The target is bacterial adenylate kinase.

Target sequence: MNIVFLGPPGAGKGTYADILSNMLNLPVIATGDLFRAEIERGTELGKKVEHYVKTGELVPDDIVIKLIENIIDSEEAKGGVIFDGFPRTVAQAKKLDELLAQRGKGIDIVIELSVPDDVIVRRLSSRRICPKCGRIYNLISNPPKDDEKCDFDGEKLIQRDDDKPETIRKRLKVYYERSAPLVSYYKSGKASKYLIIDTSRSVEDGYKNMIAALKGLGFELRTR

Starting nanobody, numbered sequentially along the chain: DVQLVESGGGLVQAGGSLRLSCAASGFNIRTNDMYWGRQAPGKGREWVSGISRIYGETYYADSVKGRFTISRDNAKNTLYLQMNNLKPEDTALYYCARLPFGPDSPIYWGQGTQVTVSS

In silico complex, binder last:
Amino acid sequence: MNIVFLGPPGAGKGTYADILSNMLNLPVIATGDLFRAEIERGTELGKKVEHYVKTGELVPDDIVIKLIENIIDSEEAKGGVIFDGFPRTVAQAKKLDELLAQRGKGIDIVIELSVPDDVIVRRLSSRRICPKCGRIYNLISNPPKDDEKCDFDGEKLIQRDDDKPETIRKRLKVYYERSAPLVSYYKSGKASKYLIIDTSRSVEDGYKNMIAALKGLGFELRTR
Amino acid sequence: DVQLVESGGGLVQAGGSLRLSCAASGFNIRTNDMYWGRQAPGKGREWVSGISRIYGETYYADSVKGRFTISRDNAKNTLYLQMNNLKPEDTALYYCARLPFGPDSPIYWGQGTQVTVSS
């Protein structure tokens, strides 16, 4: 089973990707993880990717597509994958469909997380991160115990530069402009199901909404 | 509830061996990047070994390469670290961790298990 996972920044993609991965026993695959894996393996493709990462240039689509092809053919992806942050364009989506079709496979489900912009701004602008251990806090819903310090190591928490409200609104505008053709492409497709999951409320509500939608399609689920 | 519980630490003589275990619950280790880290008293965290969800590849810090072996049992949902030819400098609190998929995913780690290597 192959799943495409869509949603704006702050929609809770990491949280819900973890939930879905556990329900279906499928790996979540993001392009950044593929880049790191190829670089660490020391492959010719990894050497090319490392060059673009070092110079800050965008990795060309032909390299990204080759990395996706390699993971599709791996033992770890034999039961399918959850694609996160890929495809990002209609061209990439068509190429992914071609790669899967050559293997008698396709995208079975496209899942879009739906959250109002004001909720996203509140979530991201309240987020704090420990730069040492990576623990994530939210000043409203999950604050640290003491003075903006990590509960684990005492390191001063930081706010990402792109988590400021003005920057968040720009990120949302860019996301919606770039995602609109991709959303239209997948909704018009006959081979895949398109689900919209409200994640604007609690994680438990989003979990229930996701279970209900997947059960409505007849998928077997591993429940919590 | 994501939980990681380490065990198998203890006191061992230099040149000896220990096998650490990390029992995971609330997620599948097969579909996650997992690693072992360690922290000696008064020192920073040191990355020791990892296993990738992508290709199942294993990685080691230079200081332990050839002596330590990371593995997993997906059916038992358990991560292992086989430590051979232990040295006094391997003395530390050893912990396992699950790495995030991306910036919105939290890191989880256990409380750790103490390994003490006597000379």
């Amino acid at each position: 089973m192959n799943i495409v996972f869509l949603g704006p920044p702050g929609a809770g993609k990491g949280t819900y990707a973890d939930i879905l991965s556990n329900m279906l026993n499928l790996p979540v695959i993001a392009t950044g993880d593929l880049f790191r894996a190829e670089i660490e393996r020391g492959t010719e493709l990894g050497k090319k990717v490392e060059h673009y990462v070092k110079t800050g240039e965008l990795v060309p689509d032909d390299i990204v597509i080759k990395l996706i092809e390699n993971i599709i053919d791996s033992e770890e992806a034999k039961g399918g994958v959850i694609f996160d942050g890929f495809p990002r364009t209609v061209a990439q989506a068509k190429k992914l469909d071609e790669l899967l079709a050559q293997r008698g496979k396709g995208i079975d489900i496209v899942i879009e997380l739906s959250v109002p912009d004001d909720v996203i701004v509140r979530r991201l602008s309240s987020r704090r991160i420990c730069p040492k251990c990576g623990r994530i806090y939210n000043l409203i819903s999950n604050p640290p115990k003491d003075d903006e310090k990590c509960d684990f190591d005492g390191e001063k928490l930081i706010q990402r530069d792109d988590d400021k409200p003005e920057t968040i609104r720009k990120r949302l505008k860019v996301y919606y402009e770039r995602s609109a053709p991709l959303v239209s492409y997948y909704k018009s497709g006959k081979a895949s199901k398109y689900l919209i999951i409200d994640t604007s409320r609690s994680v438990e509500d989003g979990y229930k909404n996701m279970i209900a939608a997947l059960k409505g399609l007849g998928f077997e689920l591993r429940t919590r | 509830d994501v939980q990681l519980v380490e065990s198998g630490g203890g006191l061992v003589q230099a040149g000896g061996s220990l096998r650490l275990s990390c029992a995971a619950s609330g997620f599948n280790i097969r579909t996650n990047d997992m690693y072992w880290g360690r922290q000696a008293p008064g020192k920073g965290r040191e990355w020791v070994s990892g296993i990738s969800r992508i290709y199942g590849e294993t990685y080691y810090a230079d200081s332990v390469k050839g002596r330590f072996t990371i593995s997993r049992d997906n059916a038992k949902n358990t991560l292992y670290l086989q430590m051979n030819n232990l040295k006094p400098e391997d003395t530390a609190l050893y912990y396992c961790a699950r790495l995030p998929f991306g910036p919105d995913s939290p890191i989880y780690w256990g409380q750790g298990t103490q390994v003490t290597v006597s000379s």

All structures and binding effects described here were computed rather than measured.

In round 1, the D33N+Y55R+F101W mutant was predicted to bind less avidly than the starting nanobody, which remained the parent sequence. The binder's D33 had made no steady contact, but Y55 in CDR2 had hydrogen-bonded to target E38 and packed against R41, I71 and S74, while F101 in CDR3 had rested on target D18 and V28. The mutant could not be placed reliably, and no single replacement could be blamed.

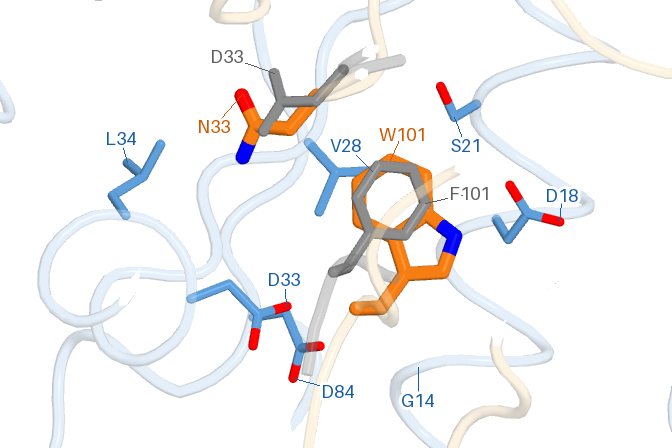
F101W and D33N near target D18, V28 and D33, with old side chains in gray, new ones in orange and target residues in blue. Only one of the repeated predictions is pictured each time, with dashes for its possible hydrogen bonds; the text counts only contacts that most of the models share.

In round 2, the modelled interface after Y55K+S105H was plausibly less stable. S105 in CDR3 had only grazed target G14 and D18, so Y55 had more to lose. Lysine may have been a poor substitute for an aromatic ring beside the target's positive R41, although no dependable model of the complex emerged to support this.

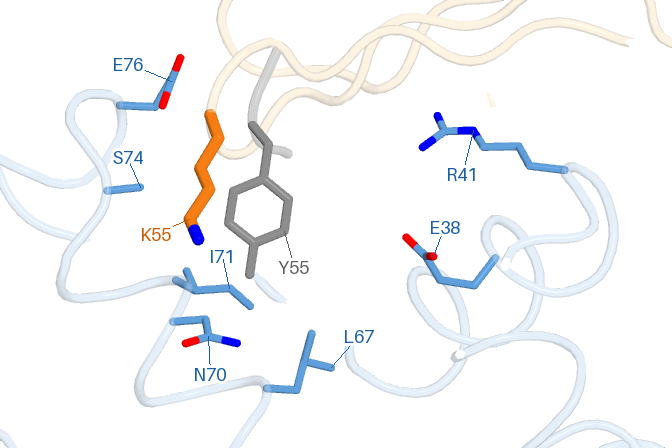
Y55K among target E38, R41, I71 and S74.

In round 3, the predicted effect of F101L alone was detrimental. Leucine offered less surface than phenylalanine to cover target D18 and V28, which may have mattered in this parent, but the mutant's binding geometry was uncertain.

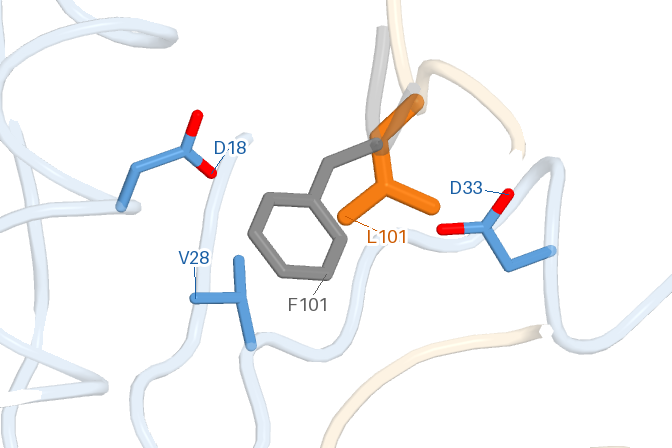
F101L laid onto the parent's pose, beside target D18, V28 and D33.

In round 4, the F27H+E57V mutant was expected to bind far more avidly, and it became the parent sequence. Position 27 in CDR1 only brushed target N22 with either side chain. In CDR2, E57 had formed a salt bridge with target R41, whereas valine lay against A37, E40 and R41 along that helix. Broader packing and the removal of a negative charge near the acidic E40 were the likelier explanation, though neither replacement was tested alone. Binder N28 also gained contact with target N25, and binder D104 with target V203.

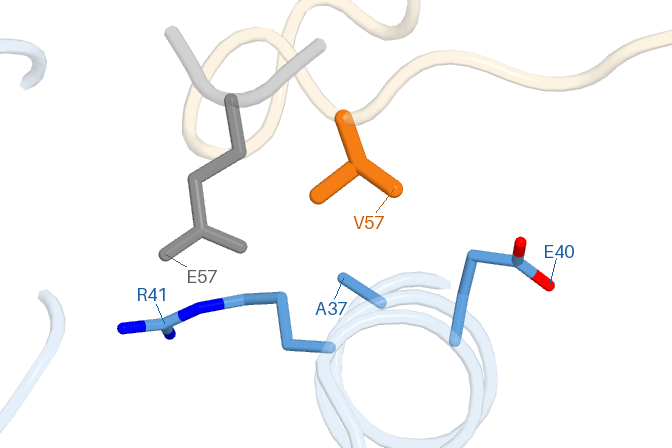
E57V against target A37, E40 and R41.

In round 5, the computed interface after T31V was plausibly more stable, and the replacement was kept. This CDR1 position sat against target N25, L26 and P27 both before and after. Valine is about the size of threonine but has a methyl in place of the hydroxyl, which probably suited the nonpolar leucine and proline.

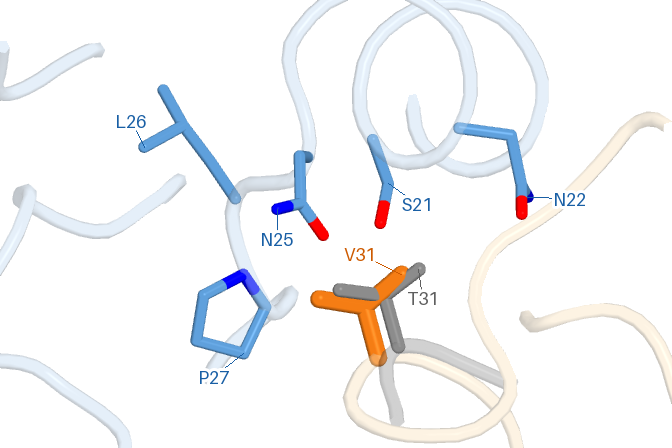
T31V beside target N25, L26 and P27.

In round 6, the effect of G102Q on predicted binding was unfavorable. This CDR3 glycine had lightly touched target G14 and R135. Glutamine packed against G14, but the neighboring binder F101 lost a backbone hydrogen bond to target D18 and its contacts with A30 and D84. The added side chain seemed to have displaced the loop.

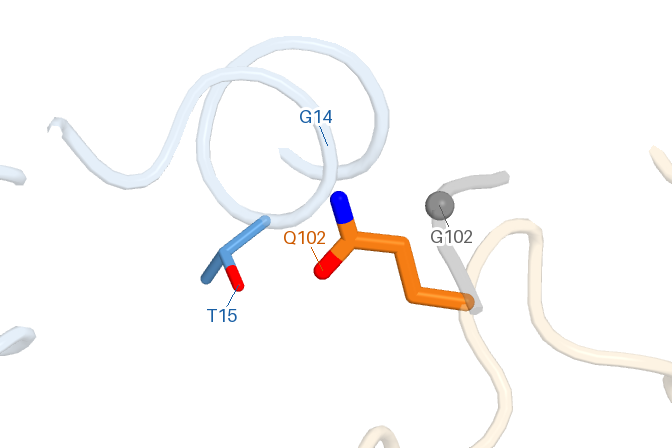
G102Q next to target G14 and T15.

In round 7, the G102I+D104Y mutant was predicted to bind far less avidly. Both CDR3 positions had made only glancing contacts. Isoleucine now reached target T15 and V203, while tyrosine scarcely met S141 and N142. In CDR2, binder R53 gave up its hydrogen bond to the target's V28 backbone and its salt bridge with D33, pairing with D18 instead. Changes so far from the replacements suggested that the whole nanobody had shifted.

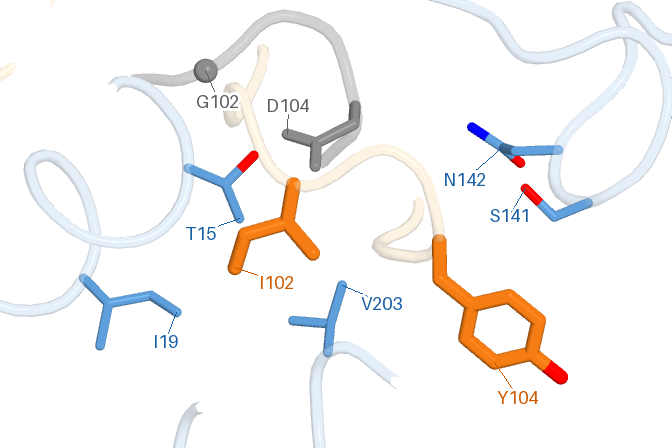
G102I and D104Y near target T15, S141, N142 and V203, with the old binder laid onto the new pose.

In round 8, the modelled interface after H27F+L99I+F101L was plausibly more stable, and all three replacements entered the parent sequence. The restored F27 stayed at the fringe, by target N22. In CDR3, L99 had contacted only target F152, but the differently branched isoleucine also reached C133 and R135, and the binder's framework residues R45 and Y95 closed in on F152. L101 held on to target G14, D18 and V28 while losing A17, A30 and D84. Since F101L had been unfavorable in round 3, either the gains around I99 outweighed its cost or this parent tolerated it better; the round could not separate these possibilities.

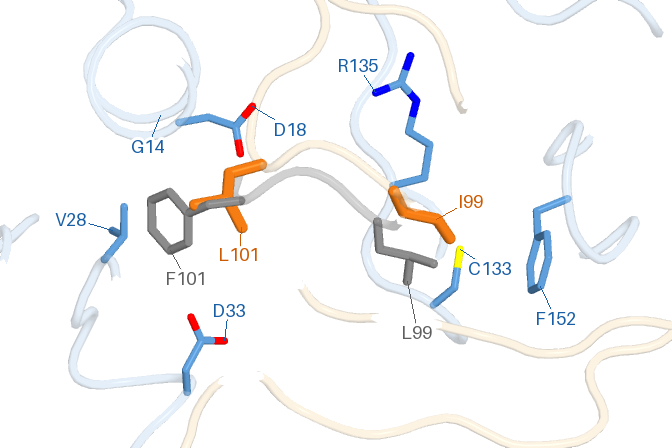
L99I and F101L with target G14, D18, V28, C133, R135 and F152.

In round 9, the R30S mutant was expected to bind about as well as the parent sequence, which was retained. R30 in CDR1 had hydrogen-bonded to target N25 and to the backbones of N25 and E76, whereas serine hardly reached N25. Those bonds apparently added little, perhaps because water could satisfy the same groups.

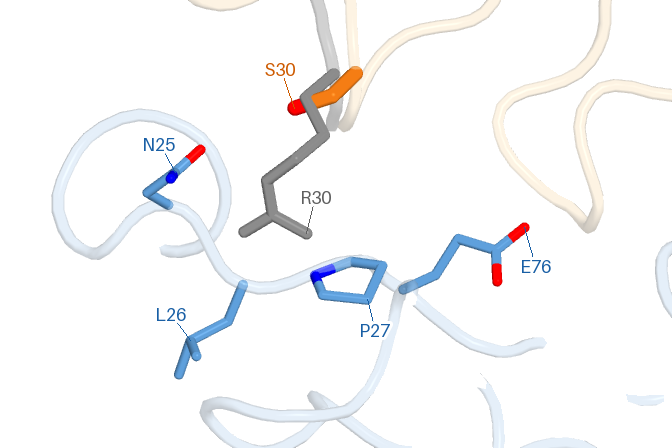
R30S near target N25 and E76.

In round 10, the computed interface after V31I+P100S was plausibly less stable. Position 100 in CDR3 remained marginal to target D18 and R135. I31 kept the contacts with target N25, L26 and P27 but not the one valine now made with N22, and binder N28 and R30 lost their hold on N25. The extra carbon may have crowded CDR1, or removing proline may have loosened CDR3.

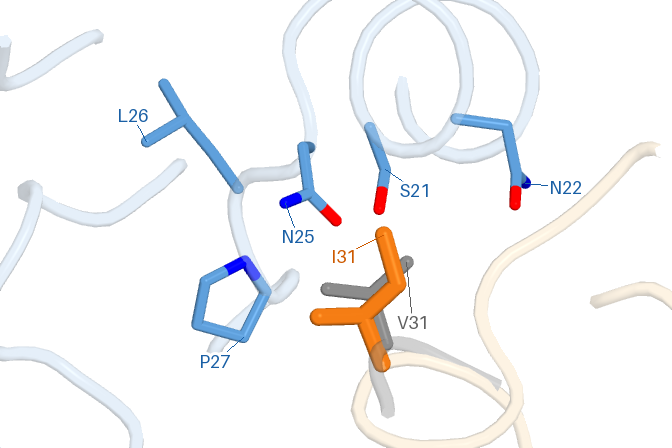
V31I beside target N22, N25, L26 and P27.

In round 11, the predicted effect of R30H was roughly neutral, and it was not carried forward. Histidine kept a hydrogen bond to target N25 but lost arginine's bonds to the target backbone. Together with round 9, this suggested a tolerant position.

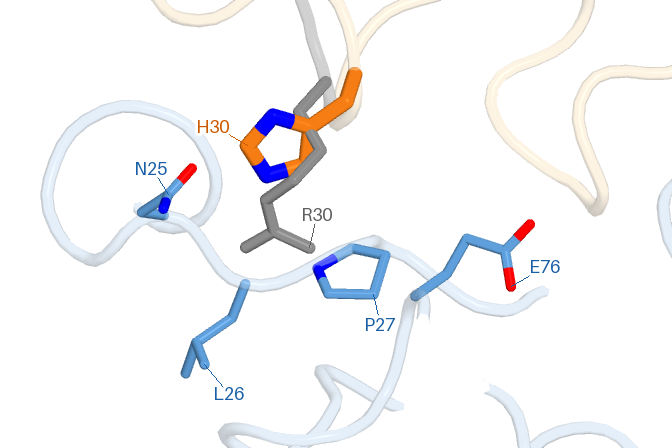
R30H near target N25 and E76.

In round 12, the Y59F+G102N mutant was predicted to bind less avidly. Without its hydroxyl, residue 59 in CDR2 still met target E40 but no longer R36. In this parent G102 made a backbone hydrogen bond to target R135, which asparagine traded for packing against G14 and T15 and a hydrogen bond to T15. The binder's Y35 and Y95 also lost interactions with target F152. Either replacement could have been responsible, but every variant with a side chain at 102 had fared worse.

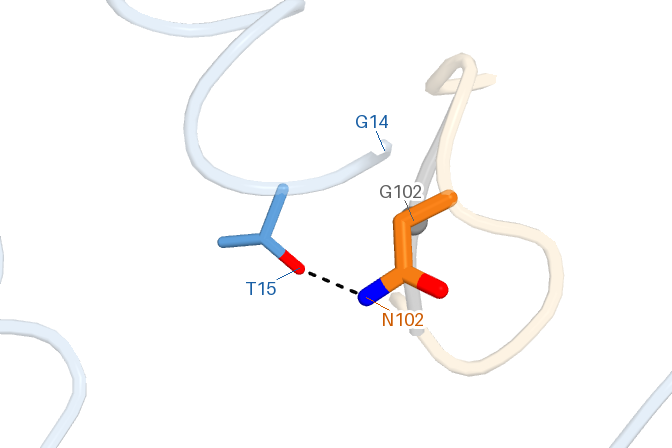
G102N next to target G14 and T15.

In round 13, the modelled interface after R53S+P103L was plausibly far less stable. Serine was too short to reproduce R53's contacts with target V28 and had no charge to pair with target D33. In CDR3, P103 had lain against target I136 and Y137 with a backbone hydrogen bond to N142, whereas leucine merely skimmed T15 and I136. Two likely anchors went at once, so their separate costs were unknown.

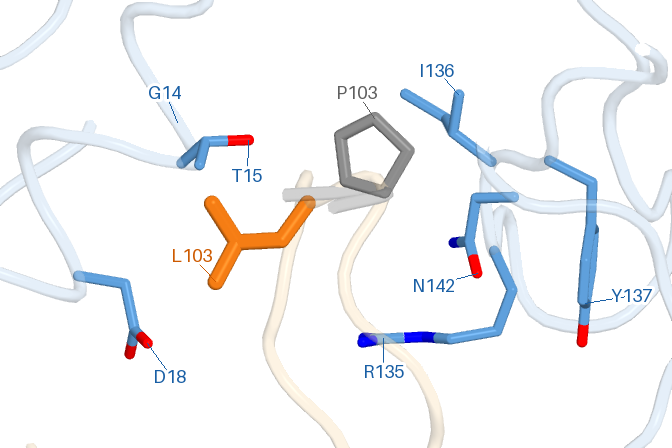
P103L among target T15, I136, Y137 and N142.

In round 14, the computed effect of V31Y+Y55L was strongly detrimental. Y31 reached target E76 but lost N22, and binder N28 and R30 again let go of target N25. Y55 had packed against target R41, I71 and S74 and hydrogen-bonded to the I71 backbone; leucine kept only the I71 packing. Too much bulk at 31 and too little reach at 55 could both have contributed.

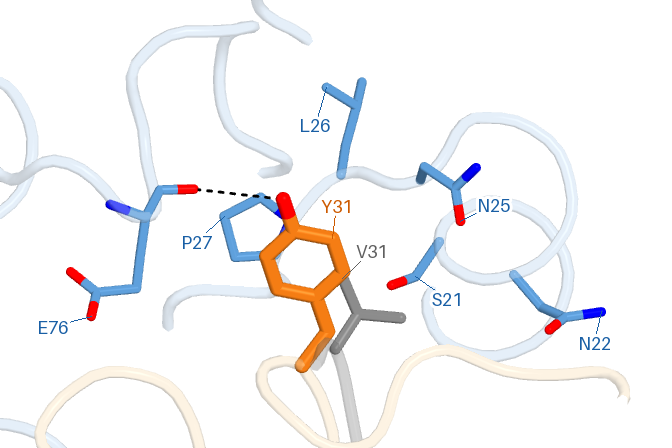
V31Y beside target N22, N25, L26, P27 and E76.

In round 15, the V31L+P103M mutant was expected to bind far less avidly. L31 lost target N22, and the binder's N28 and R30 lost their interactions with N25, as with the other large residues at 31. M103 extended to target R123, R127 and N138 but left Y137, and binder R45 came close to the like-charged target K145. The new contacts may have come at the price of a poorer overall fit.

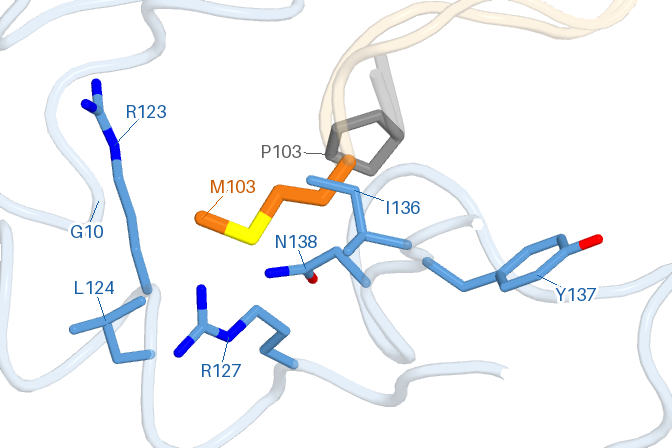
P103M among target R123, R127, I136, Y137 and N138.

The best design was that of round 8, which differed from the start by T31V+E57V+L99I+F101L and was predicted to bind far better, with a confidently modelled interface.

Final sequence: DVQLVESGGGLVQAGGSLRLSCAASGFNIRVNDMYWGRQAPGKGREWVSGISRIYGVTYYADSVKGRFTISRDNAKNTLYLQMNNLKPEDTALYYCARIPLGPDSPIYWGQGTQVTVSS

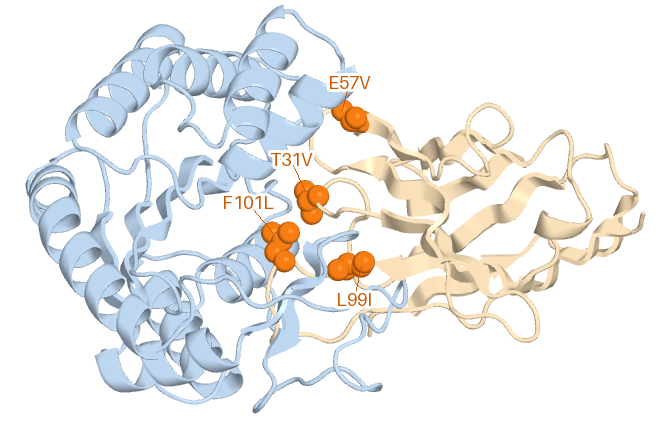
The final complex, with the target in pale blue, the binder in pale orange and the side chains that differ from the start as orange spheres.

Overall, the predictions favored compact nonpolar side chains on the binder: valine at 31 against target L26 and P27 and, with less direct evidence, valine at 57 along target A37, E40 and R41 and isoleucine at 99 by target C133, R135 and F152. Leucine at 101, over target D18 and V28, was acceptable in combination. They also favored keeping the positive R53 at target V28 and D33, the aromatic ring and hydroxyl of Y55 at target R41 and I71, and G102 and P103 where CDR3 met target R135 to Y137. R98's salt bridge with target D18 and the framework packing around target F152 appeared in the final model but were never varied, while position 30 tolerated both replacements tried. The variants to avoid, by these predictions, carried anything larger than valine at 31, a side chain at 102, or a replacement of R53, Y55 or P103, although most of those changes were tested only alongside others.